Designing a nanobody against CheW

The target is the chemotaxis protein CheW from Xanthomonas perforans, possibly just one domain of it: LDVMPGDADVAAQYLTFQLDGETFATSILGIREIIQYRAPTPVPSMPDCVRGVINLRGAVVPVVDLQSRLGRADSTIGKRSCIVIVASEQAQGTQVIGVLVDAVNAVIEQAEQDIEAA

The starting nanobody, numbered sequentially along its chain, is: QVQLQESGGGLVQAGGSLRLTCALSERNSLILALGWFRQPPGKEREFVASLEVYSGDTHYTDSVKGRFTISRDNAENTLYLQMNSLKTEDTAVYYCAAGYSATGRRPSDYQYWGQGTQVTVSS

Nothing here is measured experimentally; all structures and binding effects are computational predictions.

Q: The binder's A102, in CDR3, rests against the target's N105 and forms a backbone-to-backbone hydrogen bond with it. Should we consider A102Y a downgrade from the starting design, our first parent?

A: Yes, a predicted downgrade. The model cannot place this candidate on the target with confidence. A tyrosine ring may be too bulky where the two backbones approach so closely.

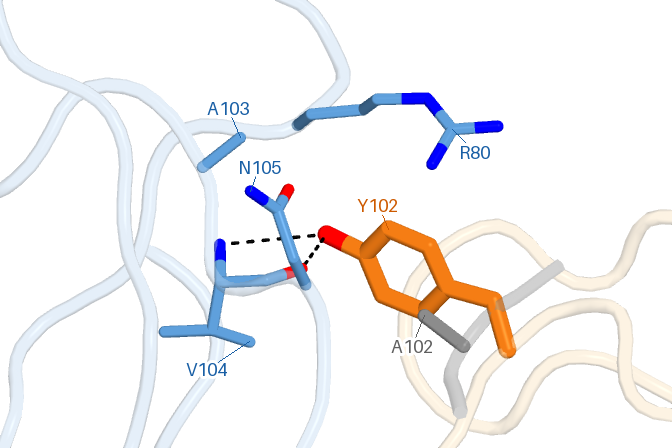
A102Y near the target's R80, A103, V104 and N105, with the old side chain in gray, the new one in orange and target residues in blue. These views use one predicted model apiece and draw its polar contacts as dashes; some don't hold up in repeat predictions, and the text doesn't count them.

Q: In CDR1, the binder's S29 only grazes the target's R32, E33 and I34. How would you rate S29L as a modification?

A: Highly beneficial, by prediction. Leucine packs against the target's I31, E33 and I34, and elsewhere the binder's D57 gains a salt bridge to the target's K79. The larger, nonpolar side chain probably covers hydrophobic surface that serine leaves exposed. This candidate becomes the parent.

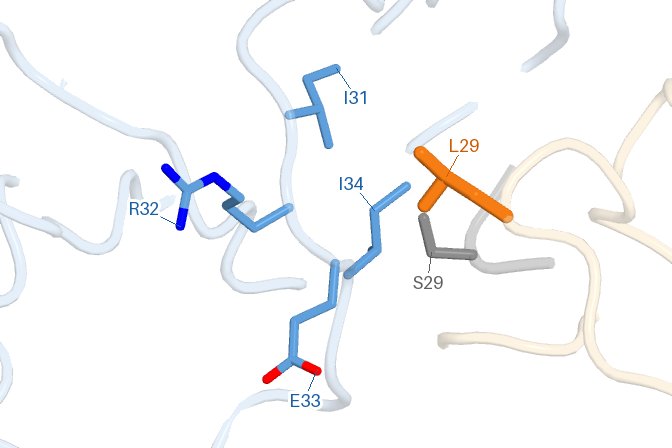
S29L with the target's I31, R32, E33 and I34.

Q: The binder's Y54, in CDR2, lies against I34 in a target strand. Does Y54F impair binding?

A: Yes, predicted binding is severely impaired. Phenylalanine still meets I34, but the binder's L32 loses contact with the target's L15. Only a hydroxyl has been removed, so that group seems to matter, although the contacts do not show why.

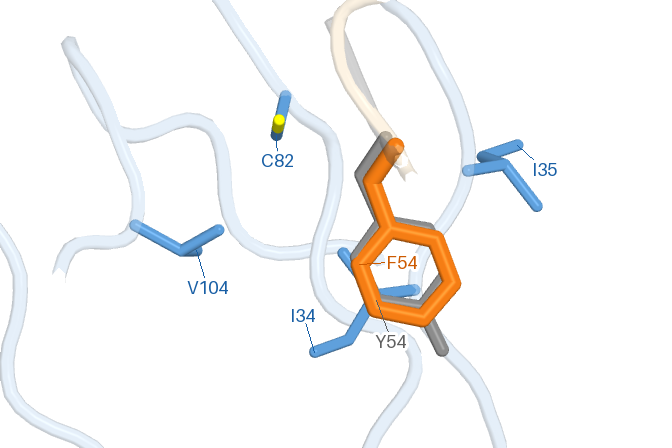
Y54F with the target's I34, I35, C82 and V104.

Q: The binder's N28, in CDR1, has no lasting contact with the target. Is N28S a step down from the parent?

A: No, essentially a lateral move in the predictions. Serine makes no lasting contact either, which probably explains the tolerance. Nearby, the binder's L29 picks up the target's I28 and the binder's L30 picks up the target's Q13, without evident benefit. The parent keeps N28.

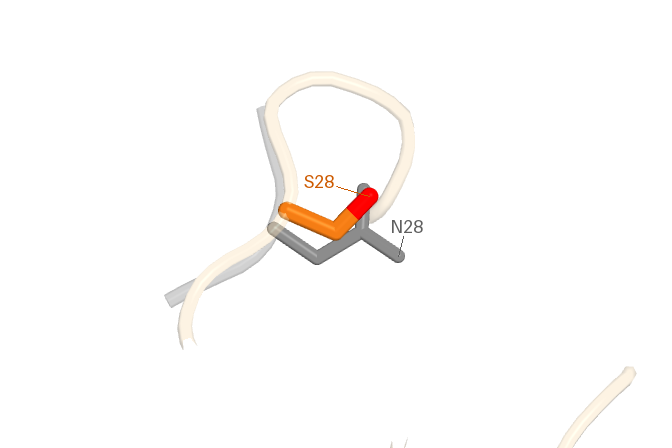
N28S, with no target residue near enough to be drawn.

Q: In CDR3, the binder's S101 brushes the target's N105 and A106. What is your rating of S101W?

A: Neutral, most likely. Tryptophan packs against the target's A106 and I108, yet predicted binding hardly moves. There appears to be room for a large ring, but extra contact need not bring extra affinity. The substitution is not kept.

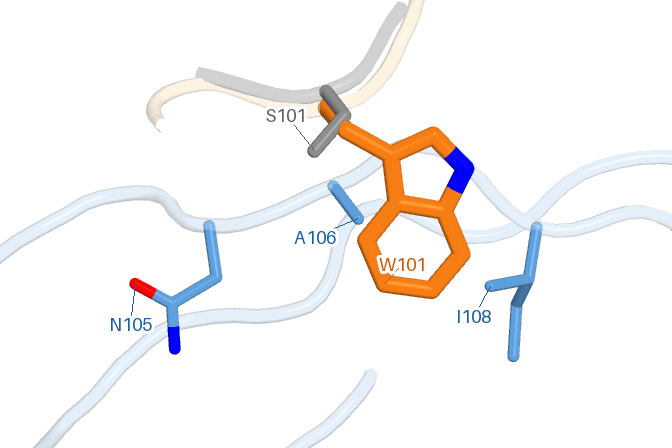
S101W with the target's N105, A106 and I108.

Q: The binder's D57, in CDR2, sits against K79 in a target loop and forms a salt bridge with it. Does D57Q weaken binding?

A: Yes, it is predicted to weaken it greatly, and no reliable binding geometry emerges. Glutamine is polar but uncharged, so the likely cost is the lost attraction to the positively charged lysine.

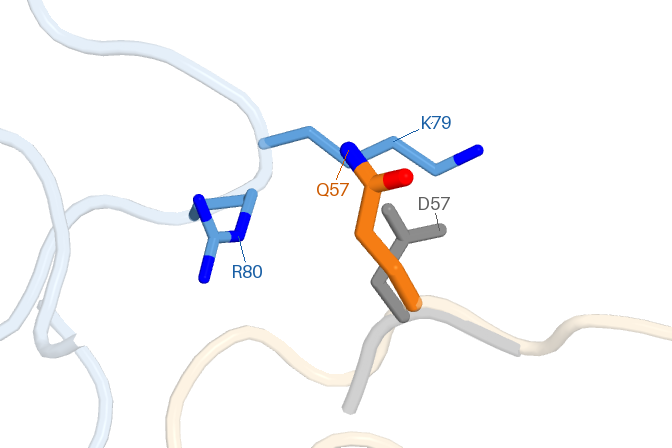
D57Q laid onto the parent's pose, with the target's K79 and R80.

Q: Return to the binder's Y54, whose ring lies against the target's I34. Would Y54M count as a downgrade?

A: Yes, a large one by prediction, with the nanobody's placement left uncertain. Methionine is hydrophobic but flexible, and has neither ring nor hydroxyl. Together with the phenylalanine result, this suggests that nonpolar bulk alone is not enough here.

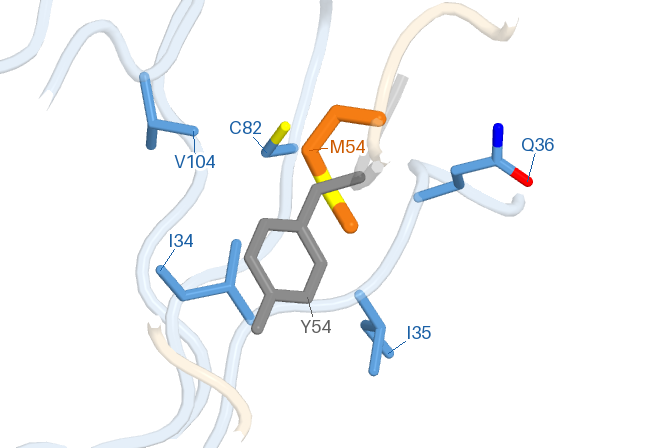
Y54M with the target's I34, I35, Q36, C82 and V104.

Q: The binder's Y100, in CDR3, packs against the target's V107, and their backbones share a hydrogen bond. Where would you rate Y100F?

A: Very harmful, according to the prediction, which no longer settles on a convincing complex. Phenylalanine retains both the ring and the backbone groups, so the parent's contacts do not explain the loss. Perhaps this position needs a polar group toward the end of its side chain.

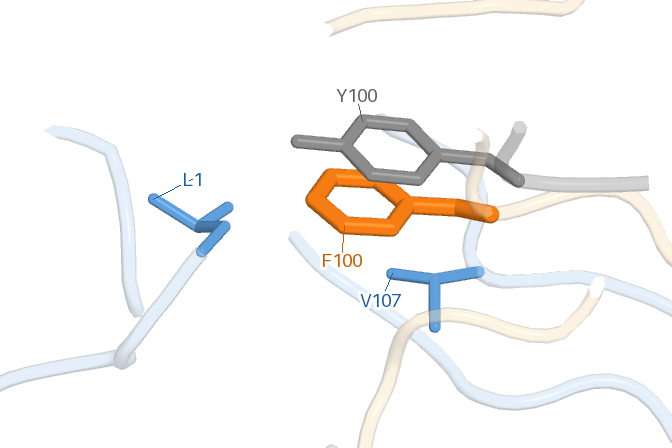
Y100F with the target's L1 and V107.

Q: The parent's L29, in CDR1, packs against the target's I31, E33 and I34. Does L29A impair binding?

A: Yes, modelled binding suffers badly. Alanine reaches only E33, and the nanobody shifts on the target. The binder's L32 loses the target's L15 and V107, and the binder's E52 no longer packs against the target's R80. Since serine and alanine both fare much worse than leucine, reaching the two isoleucines probably helps seat the whole interface.

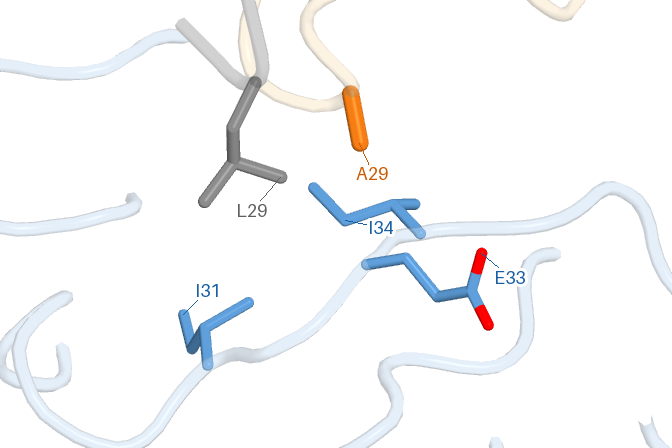
L29A with the target's I31, E33 and I34.

Q: Consider again the binder's Y54, beside the target's I34. Should Y54E be regarded as a downgrade from the parent?

A: Yes, a steep predicted downgrade, with no trustworthy docked arrangement. Glutamate removes the ring and brings a charge to a hydrophobic surface. Phenylalanine, methionine and glutamate all do poorly, so the site may need tyrosine's combination of a flat ring and a neutral polar tip.

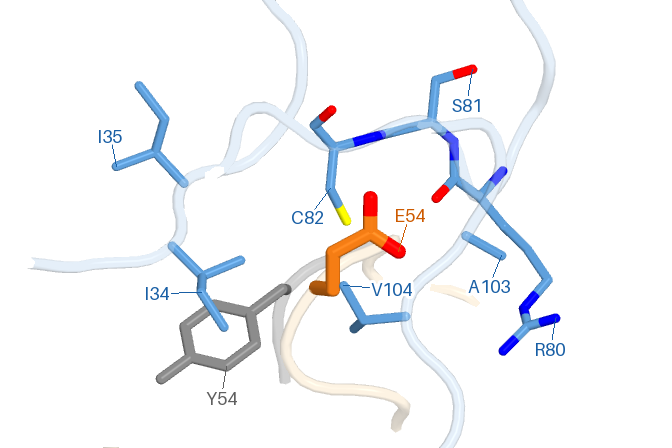
Y54E laid onto the parent's pose, with the target's I34, I35, R80, S81, C82, A103 and V104.

Q: The binder's Y100 holds the target's V107 through packing and a backbone hydrogen bond. How do you rate Y100W?

A: Harmful, most likely, though the predicted loss is smaller than with phenylalanine. Tryptophan preserves both interactions with V107 and also touches the target's E109, so no missing contact accounts for the result. Its ring NH may partly stand in for the hydroxyl, while its broad shape fits less comfortably.

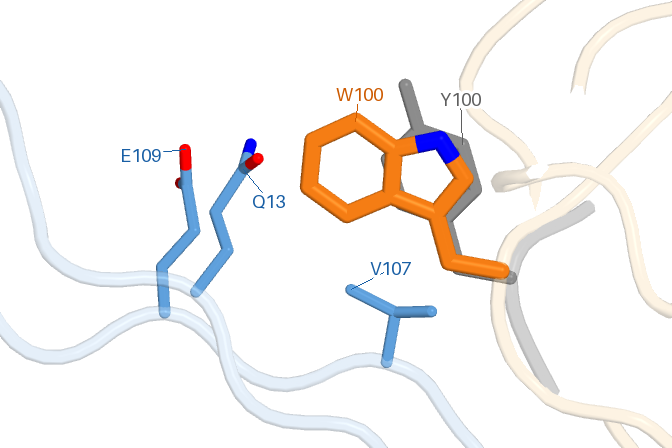
Y100W with the target's Q13, V107 and E109.

Q: In CDR2, the binder's G56 makes only faint contact with Q36 in a target strand. Does G56D get in the way of binding?

A: No, it improves predicted binding. Aspartate forms a hydrogen bond with Q36. A carboxylate is a good acceptor for a glutamine's amide hydrogens, and glycine has no side chain to offer, so this bond is the likely source of the gain. The new parent carries S29L and G56D.

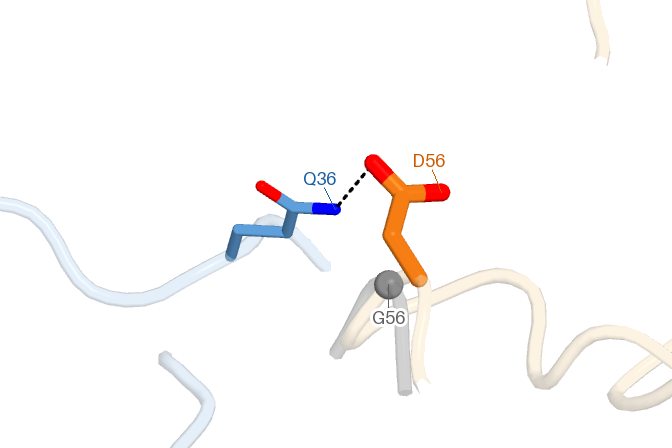
G56D with the target's Q36.

Q: The binder's A102 still rests on the target's N105, with their backbones hydrogen bonded. Is A102N a downgrade from this parent?

A: No, the predictions put it about level. Asparagine keeps both interactions and adds a hydrogen bond to the backbone of the target's V104. Meanwhile, the binder's Y54 stops packing against V104 and its Y100 stops packing against the target's V107, so gains and losses may cancel. The site seems to accept a modest side chain more readily than tyrosine. The parent retains alanine.

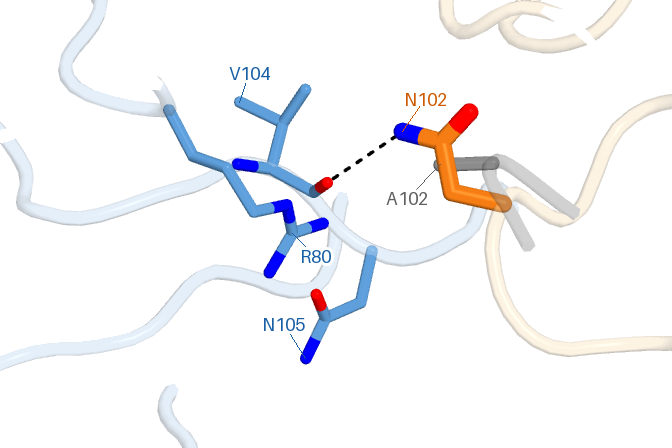
A102N with the target's R80, V104 and N105.

Q: Take the binder's Y100 again, with its packing and backbone bond to the target's V107. What rating does Y100R deserve?

A: Neutral, as far as the model can tell. Arginine maintains both interactions and forms a salt bridge with the target's E109. Its long stem presumably replaces the ring's packing, and its charged end fits the idea that a polar tip is useful here. The parent keeps tyrosine.

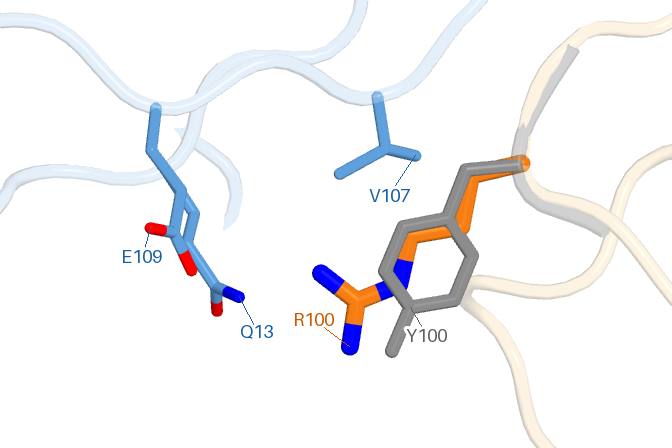
Y100R with the target's Q13, V107 and E109.

Q: The binder's D57 packs against the target's K79 and pairs with its charge. Does D57E impair binding?

A: No, binding is predicted to improve. Glutamate still packs against K79, but the salt bridge is no longer seen, so the contacts do not explain the gain. Glutamine, similar in length but neutral, does badly in the earlier parent, which suggests that negative charge matters here even without a close ion pair. D57E joins S29L and G56D in the parent.

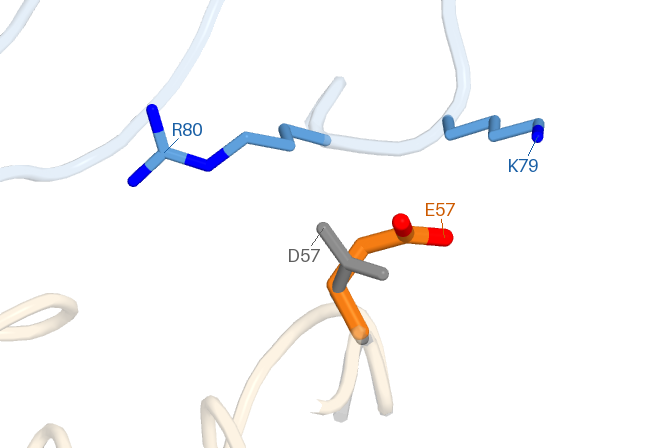
D57E with the target's K79 and R80.

Q: The binder's L32, in CDR1, packs against the target's L15, V104, A106 and V107. Should we call L32G a downgrade?

A: Yes, a major predicted downgrade, and the model finds no dependable way to seat the nanobody. Glycine removes the side chain that spans this nonpolar patch, probably leaving a gap and loosening the loop as well. The parent keeps leucine.

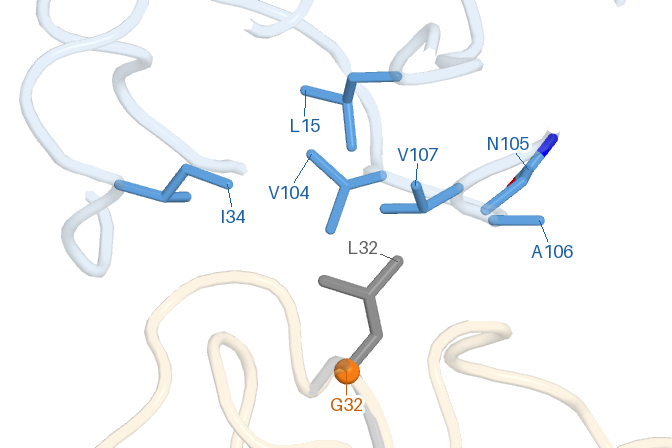
L32G laid onto the parent's pose, with the target's L15, I34, V104, N105, A106 and V107.

The best design overall carries S29L, G56D and D57E. It is predicted to bind far better than the starting nanobody, and its interface is modelled with confidence. Its sequence is: QVQLQESGGGLVQAGGSLRLTCALSERNLLILALGWFRQPPGKEREFVASLEVYSDETHYTDSVKGRFTISRDNAENTLYLQMNSLKTEDTAVYYCAAGYSATGRRPSDYQYWGQGTQVTVSS

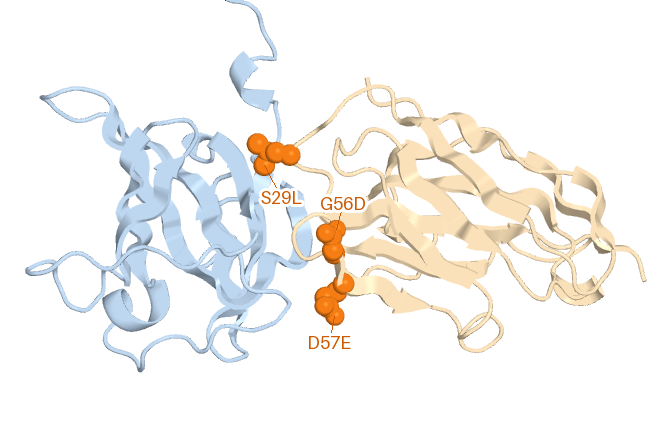
The whole final complex, with the target in pale blue, the binder in pale orange and the side chains that differ from the start as orange spheres.

For this surface of CheW, the predictions favor substantial hydrophobic side chains in CDR1. The binder's L29 covers the target's I31 and I34, and its L32 spans the target's L15, V104, A106 and V107. The binder's L30 also rests on the target's I28 and V107, though no candidate tests it.

In CDR2, they favor tyrosine at binder position 54, against the target's I34 and V104, with acidic residues nearby: D56 to hydrogen bond with the target's Q36, and E57 beside the target's K79. The binder's E52 forms a salt bridge with the target's R80, and its S55 packs against the same arginine; both are untested.

In CDR3, the favored designs keep backbone hydrogen bonds from binder positions 100 and 102 to the target's V107 and N105. Tyrosine or arginine suits position 100, and alanine or asparagine suits position 102. The substitutions tried at binder positions 28 and 101 make little difference.

The predictions argue against shrinking the binder's L29 or L32, replacing its Y54, removing the negative charge at position 57, placing phenylalanine or tryptophan at position 100, or crowding position 102 with a large ring.